Student: Which surface of the target does this nanobody cover?

Tutor: Two helical stretches and their adjoining loops, on a Toprim domain-containing protein from Bacillota. All structures and outcomes here are computed predictions, not laboratory measurements.

Student: Here is the target: MRGSDKRYAFSLPANGDNTELHLFESAIDLLSYCTLAQLQGKDWRQVHLLSLAGIHGPAADKDESAIPVALLSYLNCYPQIQRLALHLDNDEPGRLAAAMIQQQLGQTYSTVNAPPARKDVNDDLMVYRKQREAASR

And the starting nanobody: QVQLQESGGGLVQAGGSLRLSCAASGNTSIISRIGWYRQAPGKEREFVAGIQRGVTFYADSVKGRFTISRDNAKNTVYLQMNSLKPEDTAVYYCAAIDLNTGREYWGQGTQVTVSS

A model of the two together, with the target as the first chain:
């Protein structure tokens, strides 16, 4: 196990030959997405889920990508992936990282930017739970 | 550096077949994934077929009609297009990506026109 190796960031692979990968800034956001999906009656196992370690970094030089190494490593391991859904934090660093991923990979992969409504996916979960608790009083 | 050159496009009647070729040159050992994309006038470019480490993938619209294959000795990828439809009319692009860096390489495209 490679706890600090960015190439082996937390992930939950999809069942079968599913082609969709969902990207998060942290394992907490990834797991919050799974909890949201379960509460909404959706099967989170139908898509690949990957948390990114170190979504922010300068380009090393003109021949190297600023794309997180965890993403490139995952795409290399799962050739069937064709679509990327970006759930990075709804803040300036997250929006910049999402735009960079779309710019660099969006010609060969289909990409969609789907940021959380709040700051991050975990915040969205917390709001959802409060709304469900209020409705079920 | 990698360079890609498409060939084999042309005019064909509906129901016919064409075979596209994508010849890769330069530092081809860095290519992780290579595939075909197409763009019809006024539409966004869309994925058609791809190959990575011998595993092939197809857009739903072409499954069963198109076959991608690779000849590693010639550094060439082929797209066999059968049962062509007017909807397949587009410029077809070959594209490759180095998944160690995320760098993409594109050919200039070849026109495929399917007449009804």
């Amino acid at each position: 196990m490679r706890g600090s190796d960015k190439r082996y960031a937390f992930s939950l692979p999809a069942n079968g030959d599913n082609t969709e990968l969902h990207l998060f800034e942290s394992a907490i956001d990834l797991l919050s997405y799974c909890t949201l999906a379960q509460l909404q009656g959706k099967d989170w196992r139908q898509v690949h889920l990957l948390s990114l370690a170190g979504i922010h970094g300068p380009a090393a030089d003109k021949d190297e990508s600023a794309i997180p190494v965890a993403l490139l490593s995952y795409l290399n391991c799962y050739p069937q992936i064709q679509r990327l859904a970006l759930h990075l934090d709804n803040d300036e660093p997250g929006r910049l990282a999402a735009a960079m991923i779309q710019q660099q990979l969006g010609q060969t992969y289909s990409t969609v930017n789907a940021p959380p409504a709040r700051k991050d996916v975990n915040d969205d979960l917390m709001v959802y739970r409060k709304q469900r608790e209020a409705a079920s009083r | 550096q990698v360079q890609l050159q498409e060939s084999g496009g042309g005019l064909v009647q509906a129901g016919g077949s064409l075979r596209l070729s994508c010849a890769a040159s330069g530092n081809t050992s860095i290519i992780s994934r290579i595939g075909w994309y197409r763009q019809a006038p006024g539409k966004e470019r869309e994925f058609v077929a791809g190959i990575q480490r011998g595993v092939t993938f197809y857009a739903d619209s072409v499954k069963g009609r198109f076959t991608i294959s690779r000849d590693n000795a010639k550094n060439t990828v082929y797209l066999q297009m059968n049962s062509l439809k007017p909807e397949d009319t587009a410029v077809y692009y070959c594209a490759a990506i180095d998944l160690n860096t995320g760098r993409e390489y594109w050919g200039q495209g070849t026109q495929v026109t399917v007449s009804s």

Numbering is sequential along each chain. What happens if the binder takes Val55 to Gln, Phe57 to Tyr, Leu99 to Val and Thr101 to Val?

Tutor: Predicted binding is greatly reduced. Originally, Val55 and Phe57 rest on target Pro79, Leu99 covers target Leu75 and Asn76, and Thr101's backbone hydrogen-bonds to target Ser65. The mutant cannot be placed reliably, and no single substitution can be blamed.

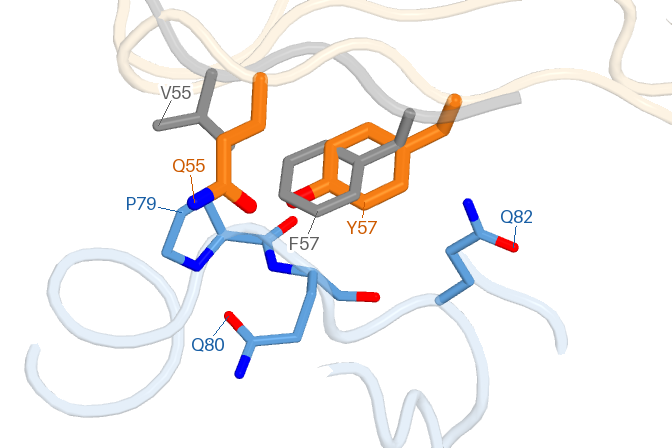
Phe57 to Tyr and Val55 to Gln near target Pro79, Gln80 and Gln82, with old side chains gray, new ones orange and the target blue. Each close-up shows one of several predicted models, with close polar atoms joined by dashes; only those that persist from model to model count as bonds in the text.

Student: And Glu104 to Ser?

Tutor: This mutant is predicted to bind more tightly and becomes the baseline. Glutamate hydrogen-bonds to target Thr108, which serine only grazes, but binder Thr101 gains a backbone hydrogen bond to target Gln104. The smaller residue may let the CDR3 loop settle better.

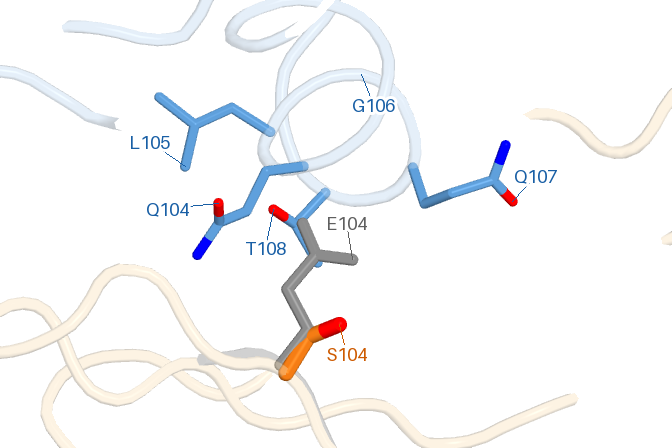
Glu104 to Ser beside target Gln104 and Thr108.

Student: What about Ile97 to Phe?

Tutor: It is a poorer predicted binder. Isoleucine contacts target Thr108 and Tyr109, while phenylalanine keeps only Thr108. Hydrogen bonds from binder Arg33 to target Ile81 and binder Thr101 to target Gln104 also vanish, suggesting the ring displaces its neighbors.

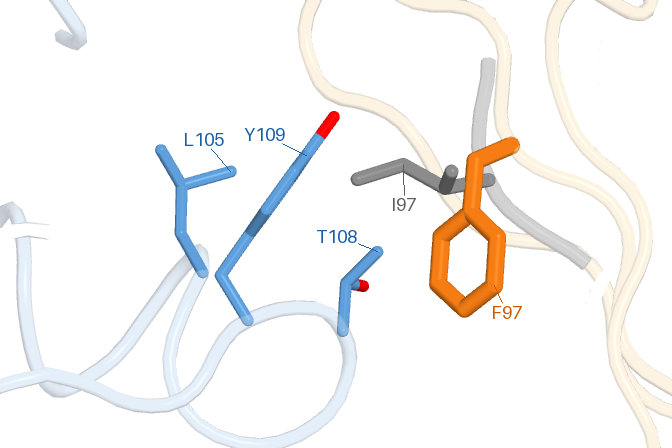
Ile97 to Phe beside target Thr108 and Tyr109.

Student: Leu99 to Phe?

Tutor: Predicted binding is essentially unchanged, so the baseline stays. Either hydrophobic side chain covers target Leu75 and Asn76, and binder Arg33 loses its bond to target Ile81 at no apparent cost.

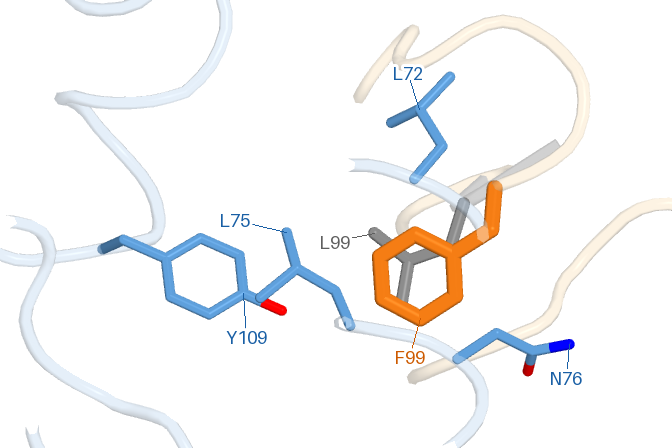
Leu99 to Phe beside target Leu75 and Asn76.

Student: How does Arg53 to Tyr fare?

Tutor: It is predicted to bind more weakly. Arginine hydrogen-bonds to the backbone of target Asn76, whereas tyrosine bonds to its side chain. Binder Gly102 also loses its backbone bond to target Gln104, so the interface may shift.

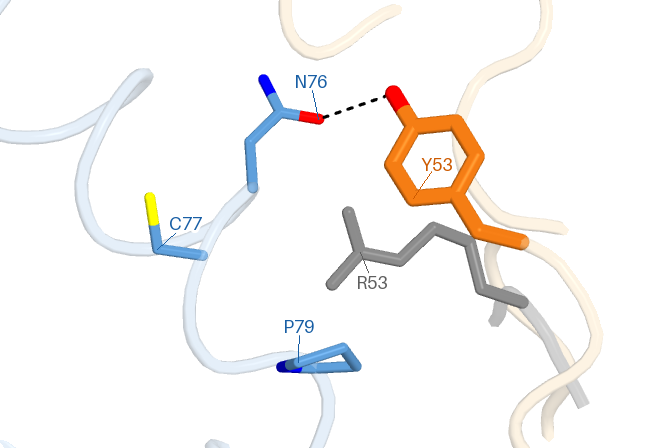
Arg53 to Tyr near target Asn76 and Cys77.

Student: Suppose we combine Val55 to Thr, Ile97 to Leu, Asp98 to Asn and Asn100 to Asp.

Tutor: That is predicted to be neutral and is not kept. Thr55 loosens on target Pro79, Leu97 retains target Tyr109 but not Thr108, and positions 98 and 100 remain peripheral. Binder Arg53 gains a bond to target Asn76, perhaps offsetting the one binder Arg33 loses to target Ile81.

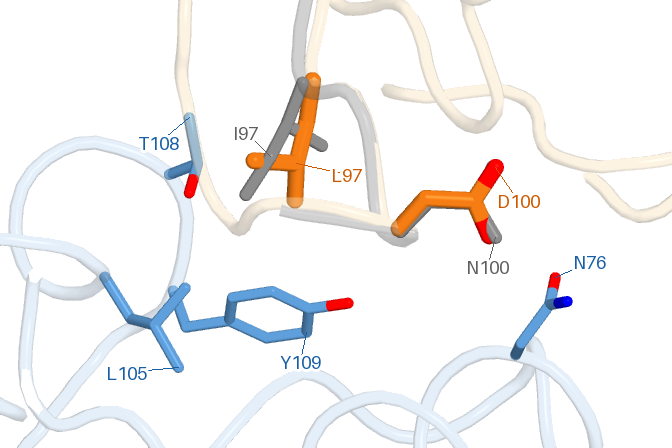
Ile97 to Leu and Asn100 to Asp with target Asn76, Thr108 and Tyr109.

Student: Arg33 to Ile, Val55 to Leu, Ile97 to His and Gly102 to Ser?

Tutor: Together they are predicted to be strongly deleterious, leaving no trustworthy complex. In the baseline, Arg33 hydrogen-bonds to the backbone of target Pro79 and Ile81, which isoleucine's side chain cannot do. The other substitutions may contribute too.

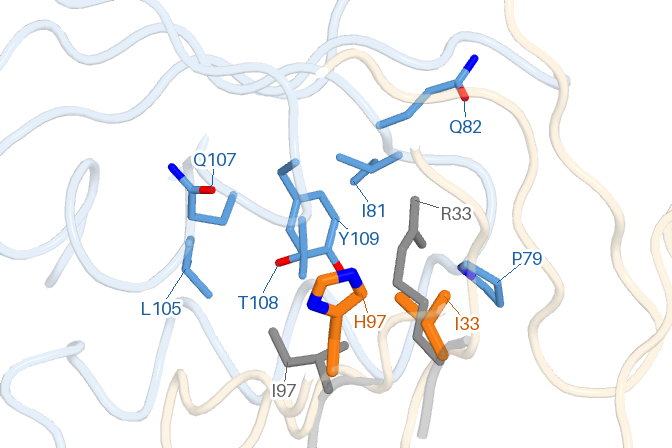
Arg33 to Ile and Ile97 to His, overlaid on the baseline pose near target Pro79, Ile81 and Tyr109.

Student: And Arg33 to Ala alone?

Tutor: Predicted binding is sharply reduced, with no dependable placement. Alanine is too short to replace arginine against target Tyr109 and offers no side-chain hydrogen bonds. A long donor reaching the target loop's backbone carbonyls appears to be an anchor.

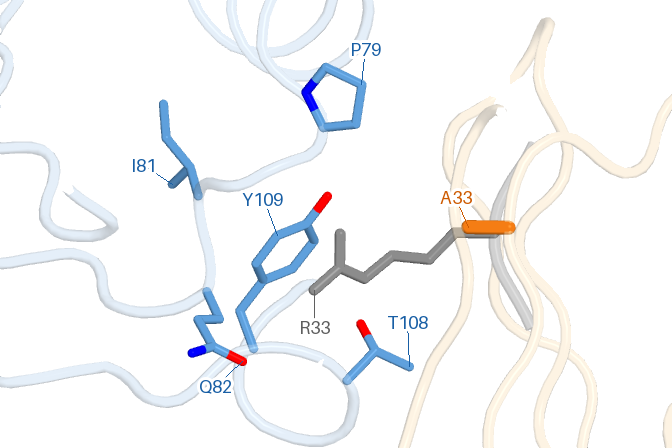
Arg33 to Ala, overlaid on the baseline pose near target Pro79, Ile81 and Tyr109.

Student: What of Val55 to Lys, Ile97 to Leu, Leu99 to Gln and Asn100 to Leu?

Tutor: This is a much poorer predicted binder. Lys55 leaves target Pro79, Leu97 loses target Thr108, and Gln99 only skims target Leu72 and Asn76, while position 100 stays marginal. CDR3's backbone bonds to target Gln104 disappear too. Long polar side chains probably substitute badly for the hydrophobic contacts, though neither is tested alone.

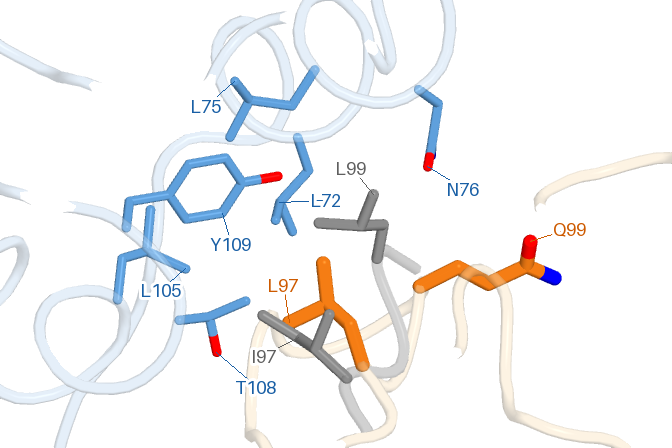
Leu99 to Gln and Ile97 to Leu with target Leu75, Asn76 and Tyr109.

Student: Val55 to Ile?

Tutor: Predicted binding is about the same, and valine stays. Both lie against target Pro79, so the extra carbon seems to add little.

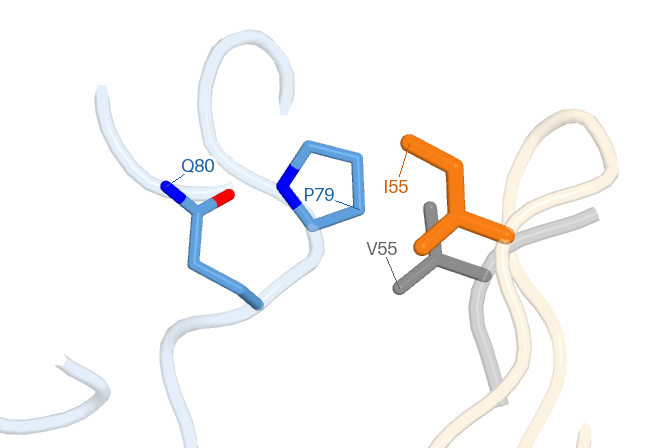
Val55 to Ile beside target Pro79 and Gln80.

Student: How about Gln52 to Leu, Phe57 to Gly, Leu99 to Val and Thr101 to Ile?

Tutor: The mutant is predicted to bind far more weakly, and its position is uncertain. Leucine cannot reproduce Gln52's side-chain hydrogen bond to the backbone of target Leu75. That may matter, but so may the changes facing target Pro79, Asn76 and Gln104.

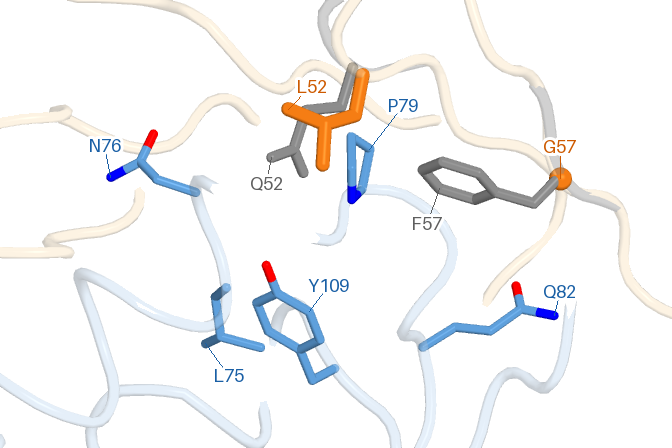
Gln52 to Leu and Phe57 to Gly, overlaid on the baseline pose near target Leu75, Pro79 and Gln82.

Student: Arg33 to Tyr, Val55 to Tyr, Leu99 to Phe and Gly102 to His?

Tutor: Predicted binding is greatly reduced, and no credible arrangement emerges. Phe99 is tolerated alone, so suspicion falls on removing Arg33's bonds to the target loop, or on adding bulk at 55 and 102.

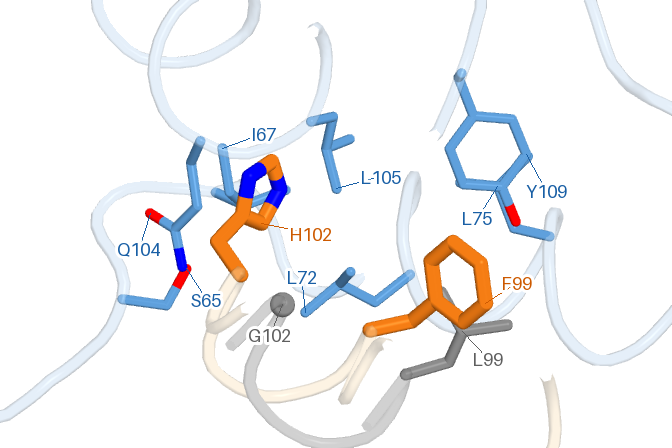
Leu99 to Phe and Gly102 to His, overlaid on the baseline pose near target Leu72, Leu75 and Gln104.

Student: What does Asn100 to Trp do?

Tutor: It is predicted to be deleterious. Both residues merely brush target Leu72, so the contacts don't explain why.

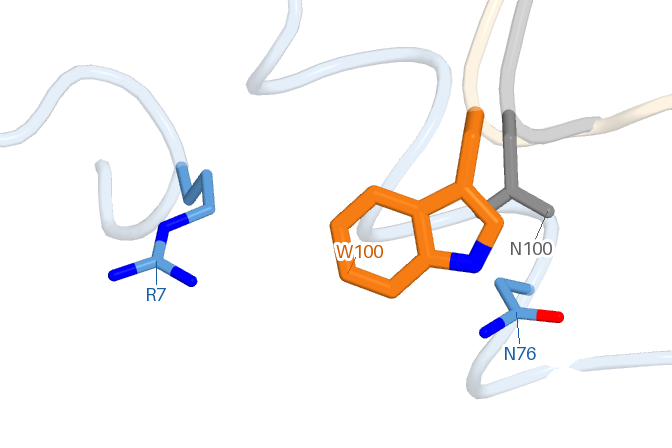
Asn100 to Trp with target Arg7 and Asn76.

Student: And Gly102 to Gln?

Tutor: It is predicted to bind much more weakly, without a reliable pose. Glycine's backbone hydrogen-bonds to target Gln104. A side chain may block that close approach, or disfavor a backbone shape that glycine adopts easily.

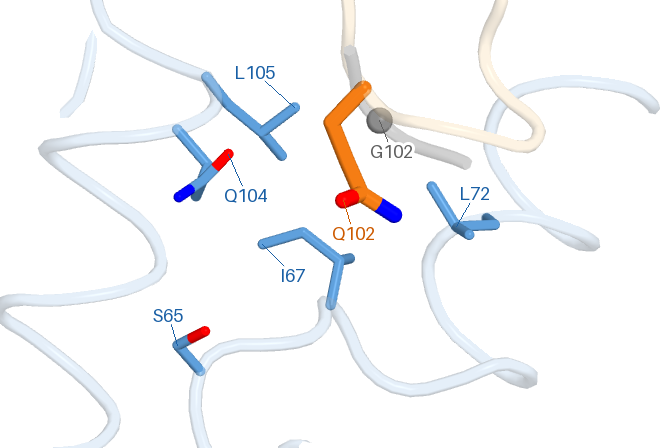
Gly102 to Gln, overlaid on the baseline pose near target Ile67, Gln104 and Leu105.

Student: Ser32 to Asp, Arg53 to Lys, Leu99 to Thr and Asn100 to Asp?

Tutor: Predicted binding is reduced. Lys53 loses arginine's bond to target Asn76. Thr99 bonds to that residue but gives up target Leu75, as does binder Gln52. Positions 32 and 100 stay marginal. The new polar contacts apparently fail to repay the losses.

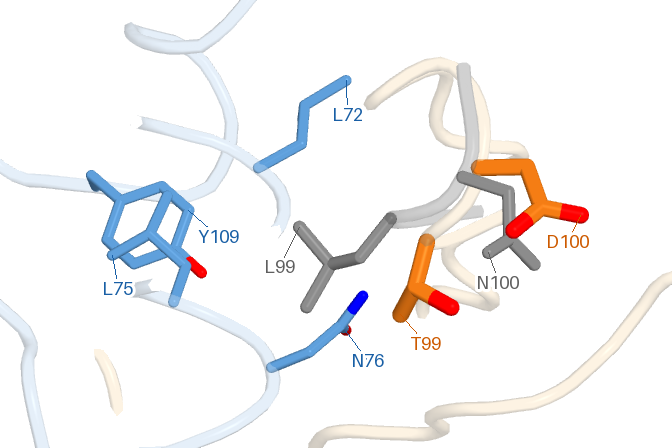
Leu99 to Thr and Asn100 to Asp near target Leu72, Leu75 and Asn76.

Student: What about Val55 to Thr, Phe57 to Ile, Leu99 to Phe and Asn100 to Asp?

Tutor: Predicted binding is improved, making this the baseline. Ile57 sits against target Pro79, which Phe57 only grazes in the previous baseline. Thr55 and Phe99 preserve their predecessors' contacts, Asp100 stays peripheral, and binder Arg33 loses target Ile81 and Tyr109. A closer fit at 57 could explain the gain, but no mutant isolates it.

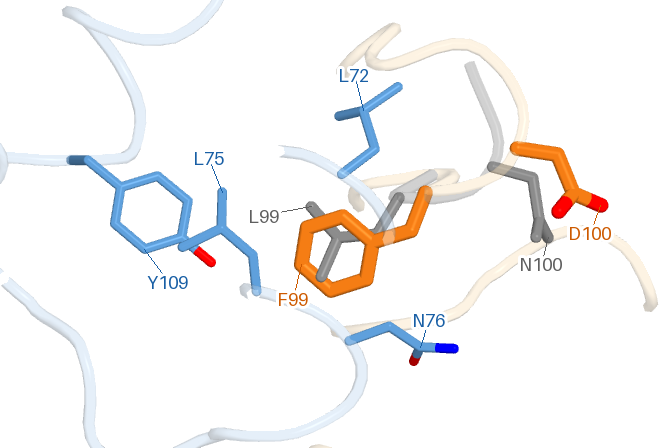
Leu99 to Phe and Asn100 to Asp near target Leu72, Leu75 and Asn76.

Student: Then Thr55 to Ser?

Tutor: It is predicted to be neutral, so threonine stays. Serine makes less contact with target Pro79, while binder Arg53 leans onto target Asn76, possibly compensating.

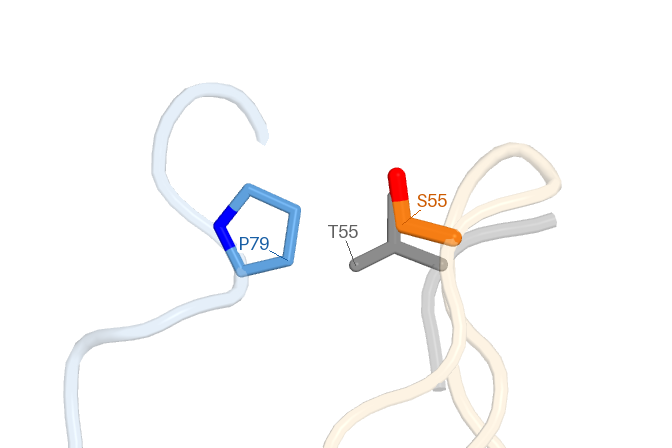
Thr55 to Ser beside target Pro79.

Student: And Gly102 to Tyr?

Tutor: That is a far poorer predicted binder, with no convincing placement. Like glutamine, tyrosine probably obstructs the backbone's approach to target Gln104.

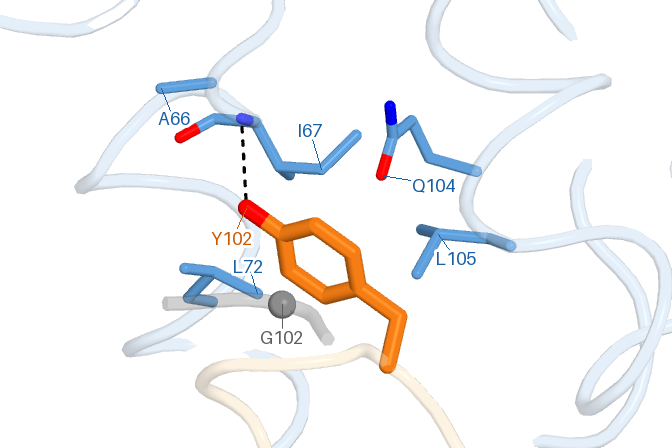
Gly102 to Tyr, overlaid on the baseline pose near target Ile67, Gln104 and Leu105.

Student: Which design comes out best overall?

Tutor: The one carrying Val55 to Thr, Phe57 to Ile, Leu99 to Phe, Asn100 to Asp and Glu104 to Ser. It is a far better predicted binder than the start, although confidence in its interface is moderate.

Its sequence is: QVQLQESGGGLVQAGGSLRLSCAASGNTSIISRIGWYRQAPGKEREFVAGIQRGTTIYADSVKGRFTISRDNAKNTVYLQMNSLKPEDTAVYYCAAIDFDTGRSYWGQGTQVTVSS

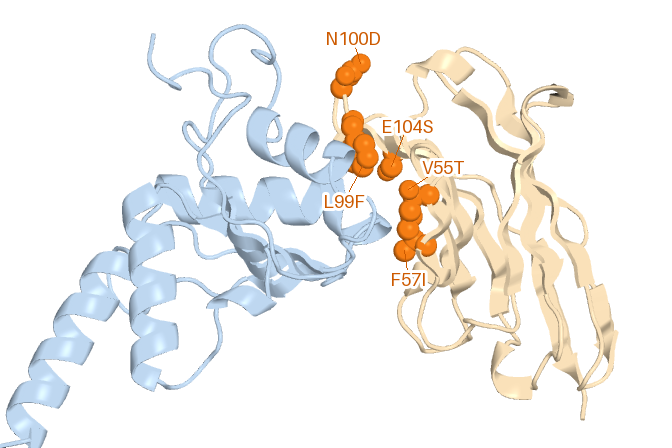
The final complex, target pale blue and binder pale orange, with substituted side chains as orange spheres.

Student: So what does this target want from a binder?

Tutor: The predictions favor hydrogen-bond donors that reach its backbone: binder Arg33 to target Pro79, Gln52 to target Leu75 and Asn76, and Arg53 to target Asn76. They also favor glycine at binder 102, where CDR3's own backbone meets target Gln104.

Around those bonds, they favor compact branched residues at binder 55 and 57 against target Pro79, isoleucine at 97 against target Thr108, leucine or phenylalanine at 99 over target Leu75, and serine rather than glutamate at 104. Framework Tyr37, Phe47 and Trp106 add contacts but are untested.

They argue most strongly against replacing binder Arg33 or Gly102, and also against aromatic rings at 53, 97 or 100. Polar residues at 99 look unfavorable too, though that evidence, like that for 52 and 57, comes only from combined substitutions.